The binder covers a short helix near the N-terminus of a cupin domain protein from Comamonadaceae, together with the strand that follows it. This surface mixes exposed hydrophobic side chains with polar and acidic ones. The binder is a 120-residue nanobody (VHH).

Target sequence: MKSHANFNDFSTQAMDDGFDEIIKKEWAPNLVIEKHTHPFDARVQVATGQVKLTLATGAQTFEAGQGFFIPRGTEHAEQYGPNGATFWVARKS

Starting design: DVQLVESGGGLVQAGGSLRLSCAASGFTFSKYAMYWGRQAPGKGREWVSGISSRGDRTAYASSVKGRFTISRDNAKNTLYLQMNNLKPEDTALYYCARTEKIKGGTKNYWGQGTQVTVSS

Modelled complex:
């Protein structure tokens, strides 16, 4: 997944790829979000901070400049680092 | 030279509607994706909505989805933003933009903006 230099670049590419909703999200330090799913596809770039993403296939930590994609209906859990995180998120319903 | 001129802003009561226009010149409008951004007093710039070059794909910030509709008329070189159910937090300078991809990122071309003020 490509790393985008700024939010506008991220948003423009996401729209070109068929994503229809764009949001900046802020996450609190050390926040734990238990296993859940979404009815939409989600493309994420970590703008600041870090998150440990846990999928059925294993866990991986993502830092600023890195990104990931969560298909709709995919169970996942999140654990945020000591400085929280800011995400750029694109959703496709 | 790329030129983008916004119009249609004004003062409106909460719950009201406005339609913004952006007249484009100096480039082949139909070849470029376009977007609207806004900047409230004391705040950073916020991406609001974007539209593909052909107009067949659109995207919205979560804060405006369901209330705002972006559209374009490539024959008239004009970008639009229909804003419905306006709220005081929508108060901002609204500007249209064209993004050009360059090596290492993108370059943005901006208009001067049109002020939207929503009274409660």
């Amino acid at each position: 997944m490509k790393s985008h230099a700024n939010f506008n670049d991220f948003s423009t590419q996401a729209m070109d790829d068929g994503f229809d909703e764009i949001i900046k999200k802020e996450w609190a330090p050390n926040l734990v979000i238990e296993k859940h799913t979404h009815p939409f596809d989600a493309r994420v770039q970590v703008a600041t901070g870090q998150v440990k993403l846990t999928l059925a296939t294993g866990a991986q930590t993502f830092e600023a400049g890195q990104g990931f994609f969560i298909p709709r209906g995919t169970e996942h859990a999140e654990q945020y680092g000591p400085n929280g995180a800011t995400f750029w998120v694109a959703r496709k319903s | 030279d790329v030129q983008l001129v916004e119009s249609g802003g004004g003062l409106v009561q909460a719950g009201g509607s406005l339609r913004l226009s952006c007249a484009a010149s100096g480039f082949t409008f139909s070849k470029y994706a376009m977007y609207w951004g806004r900047q409230a007093p004391g705040k950073g710039r916020e991406w609001v909505s974007g539209i593909s070059s052909r107009g067949d794909r659109t995207a919205y910030a979560s804060s405006v989805k369901g209330r705002f509709t972006i559209s374009r008329d490539n024959a008239k070189n004009t970008l639009y933003l229909q804003m419905n159910n306006l709220k005081p937090e929508d108060t901002a300078l609204y500007y249209c933009a064209r993004t050009e991809k360059i090596k290492g990122g993108t370059k943005n071309y901006w208009g001067q903006g049109t002020q939207v003020t929503v009274s409660s």

Residues are numbered sequentially along each chain, not by an antibody scheme. All structures and effects on binding described here are computed, not measured.

At the start, binder Y60 and S62 pair with the backbone of the target strand at D20 and I22, and binder K65 forms salt bridges with target D20 and E21. Framework W47 lies against target F7, S11 and I22, while the CDRs contact the helix. Each variant is made from, and compared with, the best design so far, and its mutations are carried forward only if it scores higher.

## Variant 1: Y35W

Y35W enlarges a CDR1 tyrosine that hydrogen-bonds to target N8. The variant scores about level with the starting design. Tryptophan rests against N8 without the hydrogen bond, so the two kinds of contact may be of similar value.

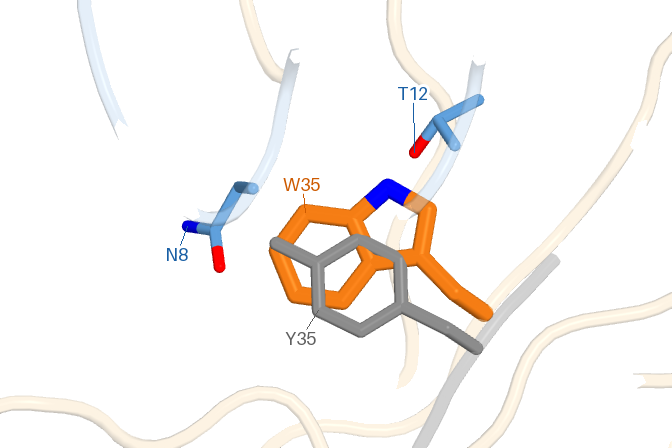
Y35W beside target N8 and T12, with the old side chain in gray, the new one in orange and target residues in blue. Throughout, dashed lines are the polar contacts of just the one model drawn; the text counts only contacts that most of the models share.

## Variant 2: A59L

In CDR2, A59L lengthens an alanine that contacts target M15 and D20. This variant outperforms the starting design in silico and becomes the best design so far. Leucine keeps both contacts and adds target S11, E21 and I22, while binder R57 settles against M15. The branched hydrophobic side chain probably fills space between helix and strand that alanine leaves empty.

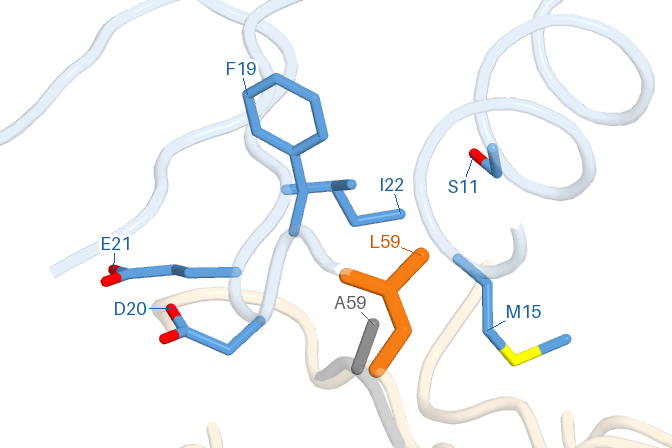
A59L among target S11, M15, D20, E21 and I22.

## Variant 3: A33F

A33F places an aromatic ring in CDR1, where alanine only grazes target M15. By the model, the variant is less likely to bind. Phenylalanine does reach target T12 and M15, so contact alone does not explain the loss; the ring may suit the polar surroundings poorly.

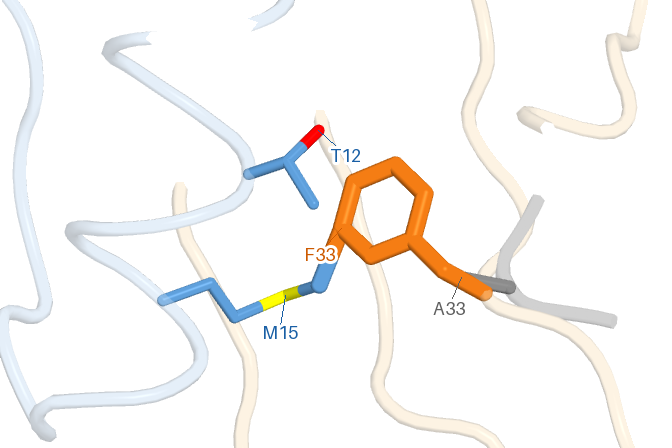
A33F beside target T12 and M15.

## Variant 4: K101Q

K101Q neutralizes a CDR3 lysine that, in the best design so far, lies near the like charge of target K2. The variant scores below that design. Glutamine only skims target D9, T12, Q13 and D16. Attraction to the acidic helix may matter more than any repulsion from K2.

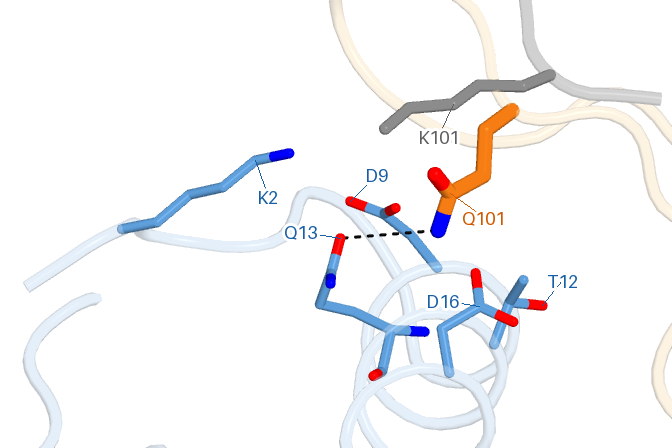
K101Q with target K2, D9, T12, Q13 and D16.

## Variant 5: G105H

G105H adds a side chain to a CDR3 glycine in marginal contact with target D9. Predicted binding is essentially unchanged. Histidine engages D9 no better, which suggests a peripheral position.

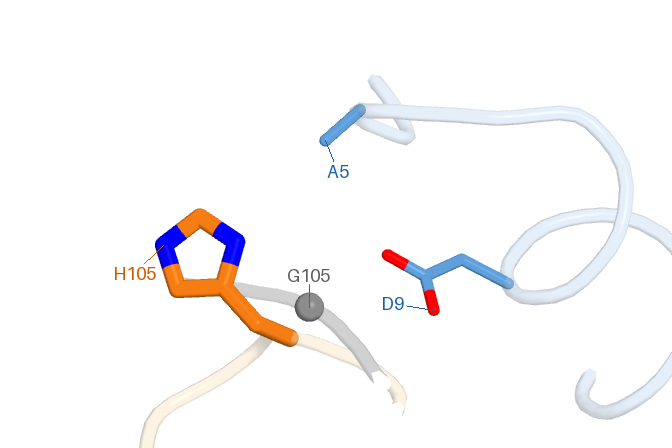
G105H near target A5 and D9.

## Variant 6: T58I and N108D

T58I changes a CDR2 residue that brushes target M15, F19 and D20, and N108D changes a CDR3 residue that just reaches target N8. The pair is expected to give a stronger binder, and both mutations are kept. I58 makes the same faint contacts, D108 hydrogen-bonds to N8, and binder R57 gains contact with target G18. A carboxylate is a good acceptor for an asparagine amide, which could explain the gain, but neither mutation is tested alone.

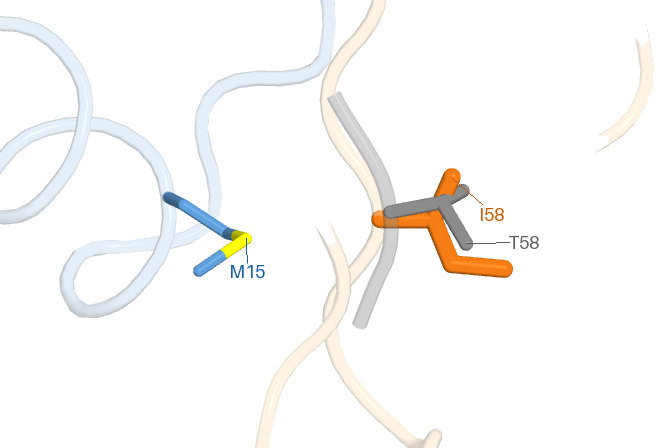
T58I near target M15.

## Variant 7: G50I

G50I introduces a branched side chain at a CDR2 glycine that lightly touches target M15. The variant scores far below the best design so far. Isoleucine contacts target T12 and M15, and its neighbours adjust: binder S52 meets M15, binder L59 meets target A14, and binder R57 loses target G18. Despite the added contacts, the bulk probably disturbs how the helix sits.

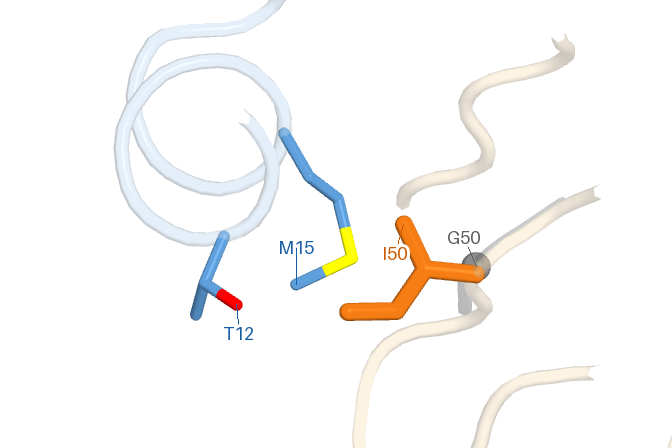
G50I beside target T12 and M15.

## Variant 8: R57Y and G105K

R57Y replaces the CDR2 arginine lying against target M15 and G18, while G105K replaces the CDR3 glycine near target D9. The model finds this variant far less likely to bind. It yields no reliable bound structure, so the loss cannot be traced to particular contacts or to either mutation.

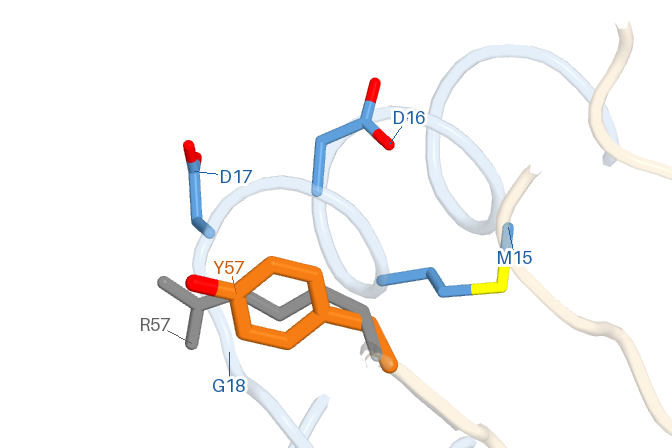
R57Y with target M15, D16, D17 and G18.

## Variant 9: A33R

A33R puts a long, charged side chain in place of the CDR1 alanine that grazes target M15. The variant outperforms the best design so far by a wide margin in silico and replaces it. Arginine lies along target T12 and M15 and forms a salt bridge with target D16; binder K101 also gains contact with T12. Phenylalanine reaches T12 and M15 too, yet scores lower, so charge pairing is the likely difference.

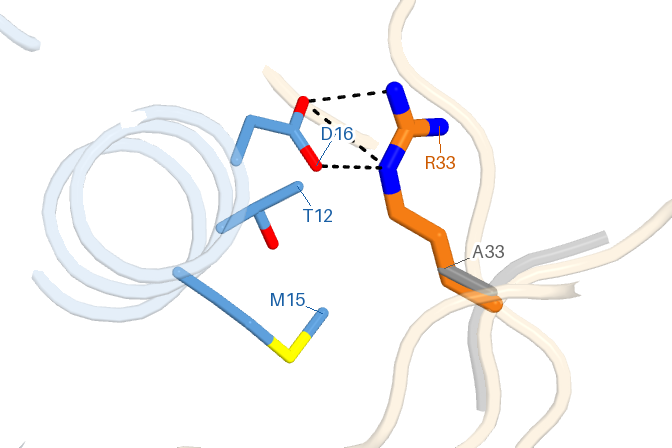
A33R with target T12, M15 and D16.

## Variant 10: R57Q and L59Y

R57Q alters the binder arginine on target M15 and G18, and L59Y alters the leucine among target S11, M15 and D20 to I22. A much weaker binder is expected. The model cannot place it on the target with confidence. Tyrosine may be too large for the leucine site, although this variant cannot separate the two effects.

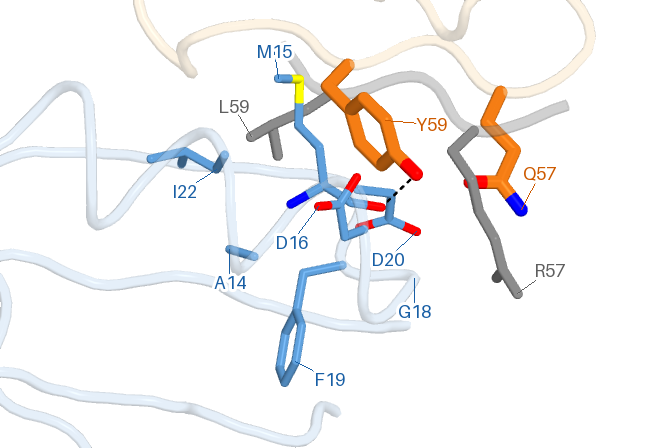
L59Y and R57Q with target M15, D16, G18, D20 and I22.

## Variant 11: R57Q

Here R57Q is made alone, removing the arginine that contacts target M15 and G18. The variant underperforms in silico. Glutamine instead touches target D16 and hydrogen-bonds to its backbone, which apparently does not replace the reach or charge of arginine. The drop is smaller than in variant 10, implying that L59Y adds to the loss there.

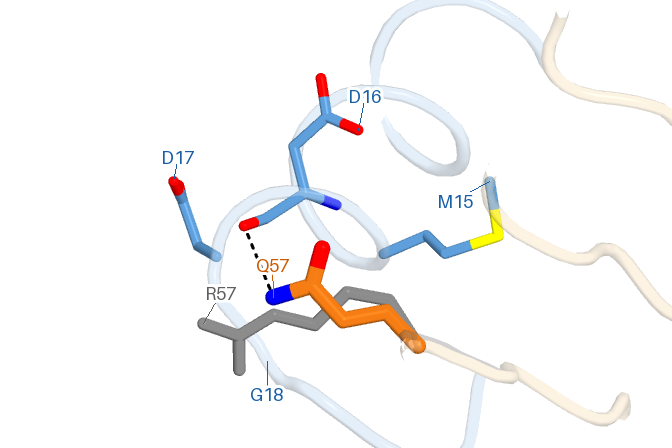
R57Q beside target M15, D16, D17 and G18.

## Variant 12: L59A and G104T

L59A reverts the leucine spanning the target helix and strand, and G104T changes a CDR3 glycine that skims target A5. Together they score far below the best design so far. A59 retains only target M15 and D20, T104 still hardly reaches A5, and binder K101 loses target T12. Lost leucine packing is the likelier cause, given variant 2, though G104T may contribute.

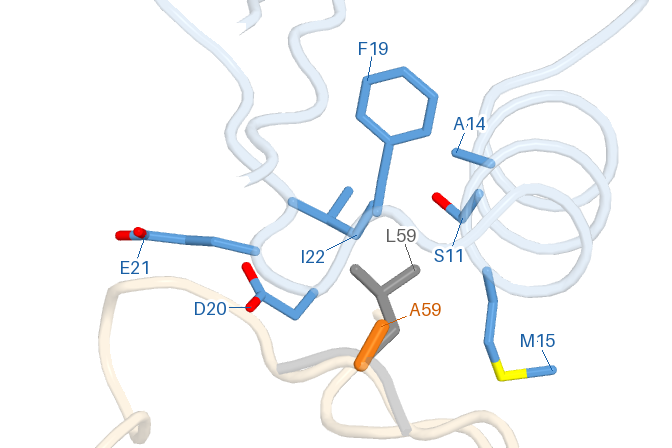
L59A among target S11, M15, D20, E21 and I22.

## Variant 13: T99V

T99V swaps a hydroxyl for a methyl on a CDR3 residue in slight contact with target T12. The variant is about as likely to bind, by the model. Valine stays at the margin of T12, binder R33 gains packing against target D16, and binder K101 loses T12. The hydroxyl appears dispensable.

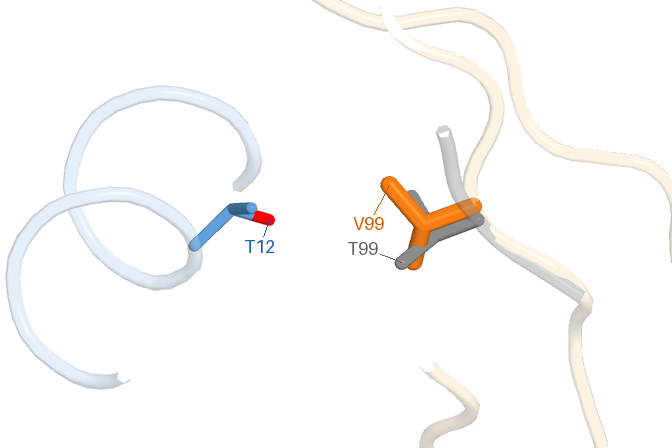
T99V near target T12.

## Variant 14: D56N

D56N removes a negative charge from a CDR2 position with no persistent target contact. In silico, the variant performs much like the best design so far. Asparagine also makes no lasting contact, so the position is probably too distant for its charge to matter.

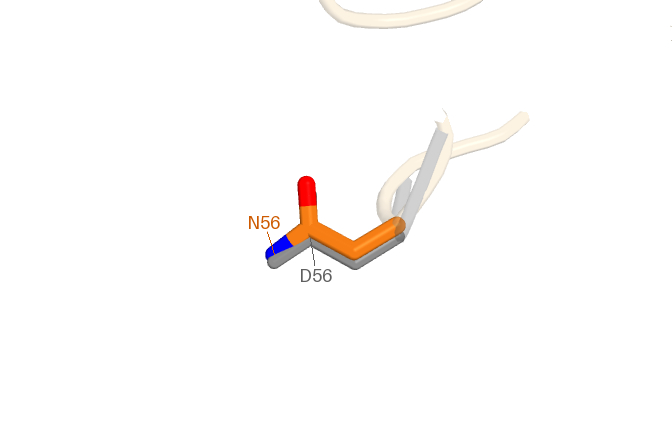
D56N, with no target residue close enough to be drawn.

## Variant 15: R33I and I58T

R33I replaces the arginine engaging target T12, M15 and D16, and I58T reverts a residue that brushes target M15, F19 and D20. The result is expected to be a far weaker binder. I33 keeps only M15, while T58 has the same light contacts. Binder K101 loses T12 and binder R57 gains D16. The missing salt bridge is a plausible cause, but its effect is not isolated.

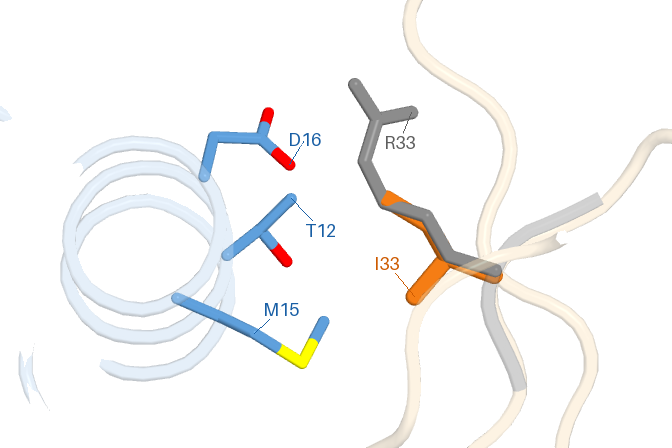
R33I with target T12, M15 and D16.

## Variant 16: I58T and L59A

I58T and L59A revert adjacent CDR2 residues, the first grazing target M15, F19 and D20, the second seated between helix and strand. This variant underperforms heavily in silico. Contacts at position 58 are unchanged, whereas A59 gives up target S11, E21 and I22; binder R57 picks up target D16. The pattern again points to the leucine, without excluding a role for I58.

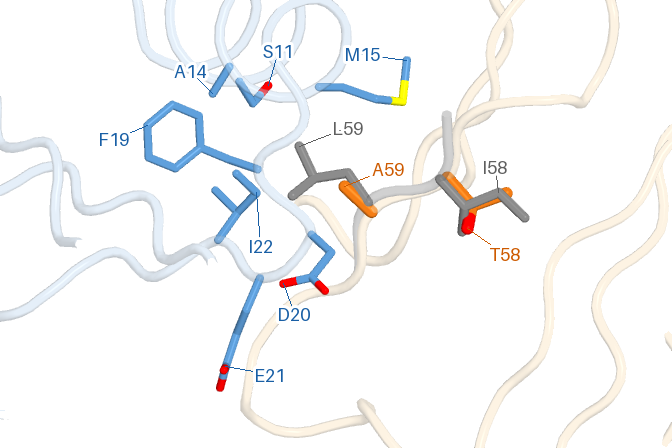
L59A and I58T with target S11, M15, F19, D20 and I22.

## Variant 17: R33A and L59A

R33A removes the arginine on target T12, M15 and D16, and L59A removes the leucine between helix and strand. Binding becomes far less likely, by the model. A33 scarcely reaches M15, and A59 holds only target M15 and D20. Binder R57 shifts from M15 to D16, and binder K101 loses T12. At target N8, the hydrogen bond from binder D108 disappears as binder Y35 and W47 gain packing. These scattered changes suggest that the two side chains together help position the helix.

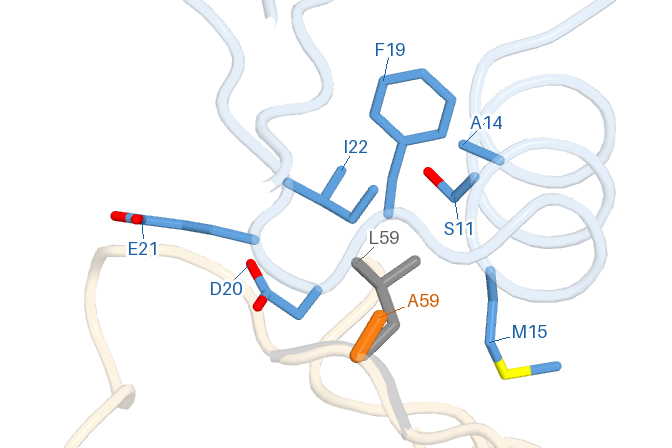
L59A with target S11, M15, D20, E21 and I22.

## Variant 18: K103R

K103R exchanges one basic residue for another at a CDR3 position lacking stable contact with the target. The variant scores on a par with the best design so far. Arginine finds no steady partner either, consistent with a position outside the interface.

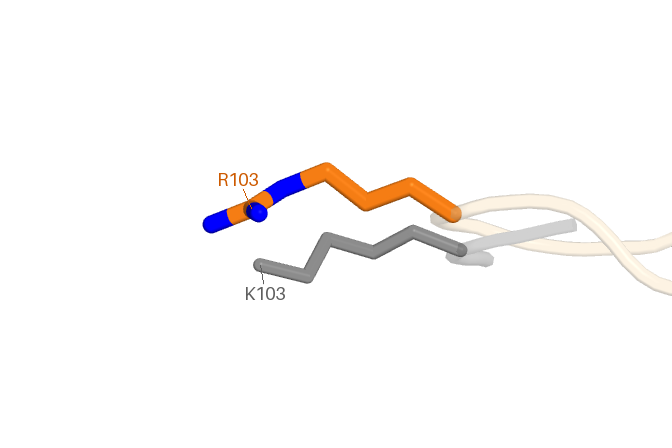
K103R, with no target residue near enough to show.

## Variant 19: L59W

L59W substitutes tryptophan for the leucine contacting target S11, M15, D20, E21 and I22. The variant scores far below the best design so far. No dependable complex is predicted, as with the variant carrying L59Y, suggesting that the site cannot accommodate a large aromatic ring.

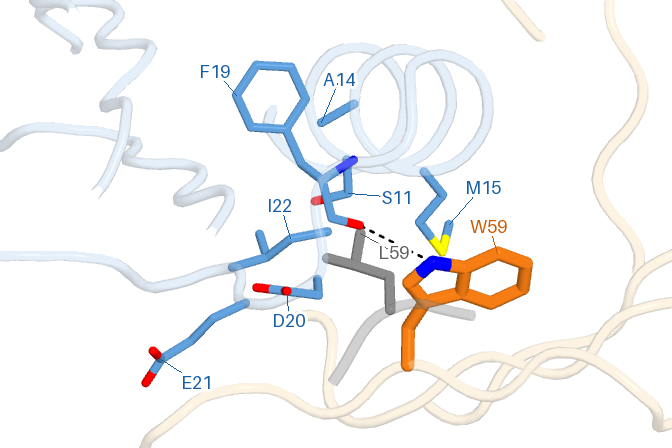
L59W with target S11, M15, D20, E21 and I22.

## The resulting design and what the target favors

The best design overall is variant 9, which carries A33R, T58I, A59L and N108D. It scores far above the starting design, and its interface is predicted with confidence.

Final design: DVQLVESGGGLVQAGGSLRLSCAASGFTFSKYRMYWGRQAPGKGREWVSGISSRGDRILYASSVKGRFTISRDNAKNTLYLQMNNLKPEDTALYYCARTEKIKGGTKDYWGQGTQVTVSS

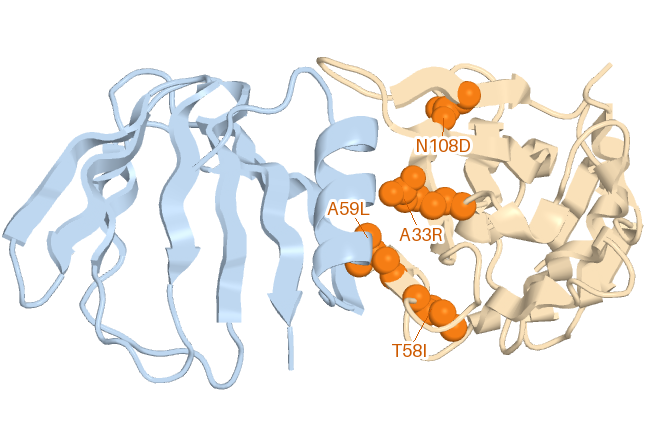
The whole final complex, with the target in pale blue, the binder in pale orange and side chains that differ from the start as orange spheres.

The predictions favor a binder that surrounds target M15 and offers positive charge to the acidic residues nearby. At binder position 59 they favor a medium aliphatic side chain, with leucine spanning helix and strand. At position 33 they favor arginine, which combines packing with a salt bridge to target D16. Binder R57 and K101 both score above glutamine, and K101 also pairs with D16 in the final model. Binder I58 and D108 are supported as a pair, with D108 joining Y35 in hydrogen bonding to target N8. Framework W47, Y60, S62 and K65 hold the target strand, although no variant tests them.

The predictions disfavor alanine or large aromatics at binder position 59, alanine or phenylalanine at 33 (and probably isoleucine), and the bulk of isoleucine in place of G50. The single mutations tried at 35, 56, 99, 103 and 105 make little computed difference. On this surface, added contact appears to help only when the side chain also matches the available space and the local charge.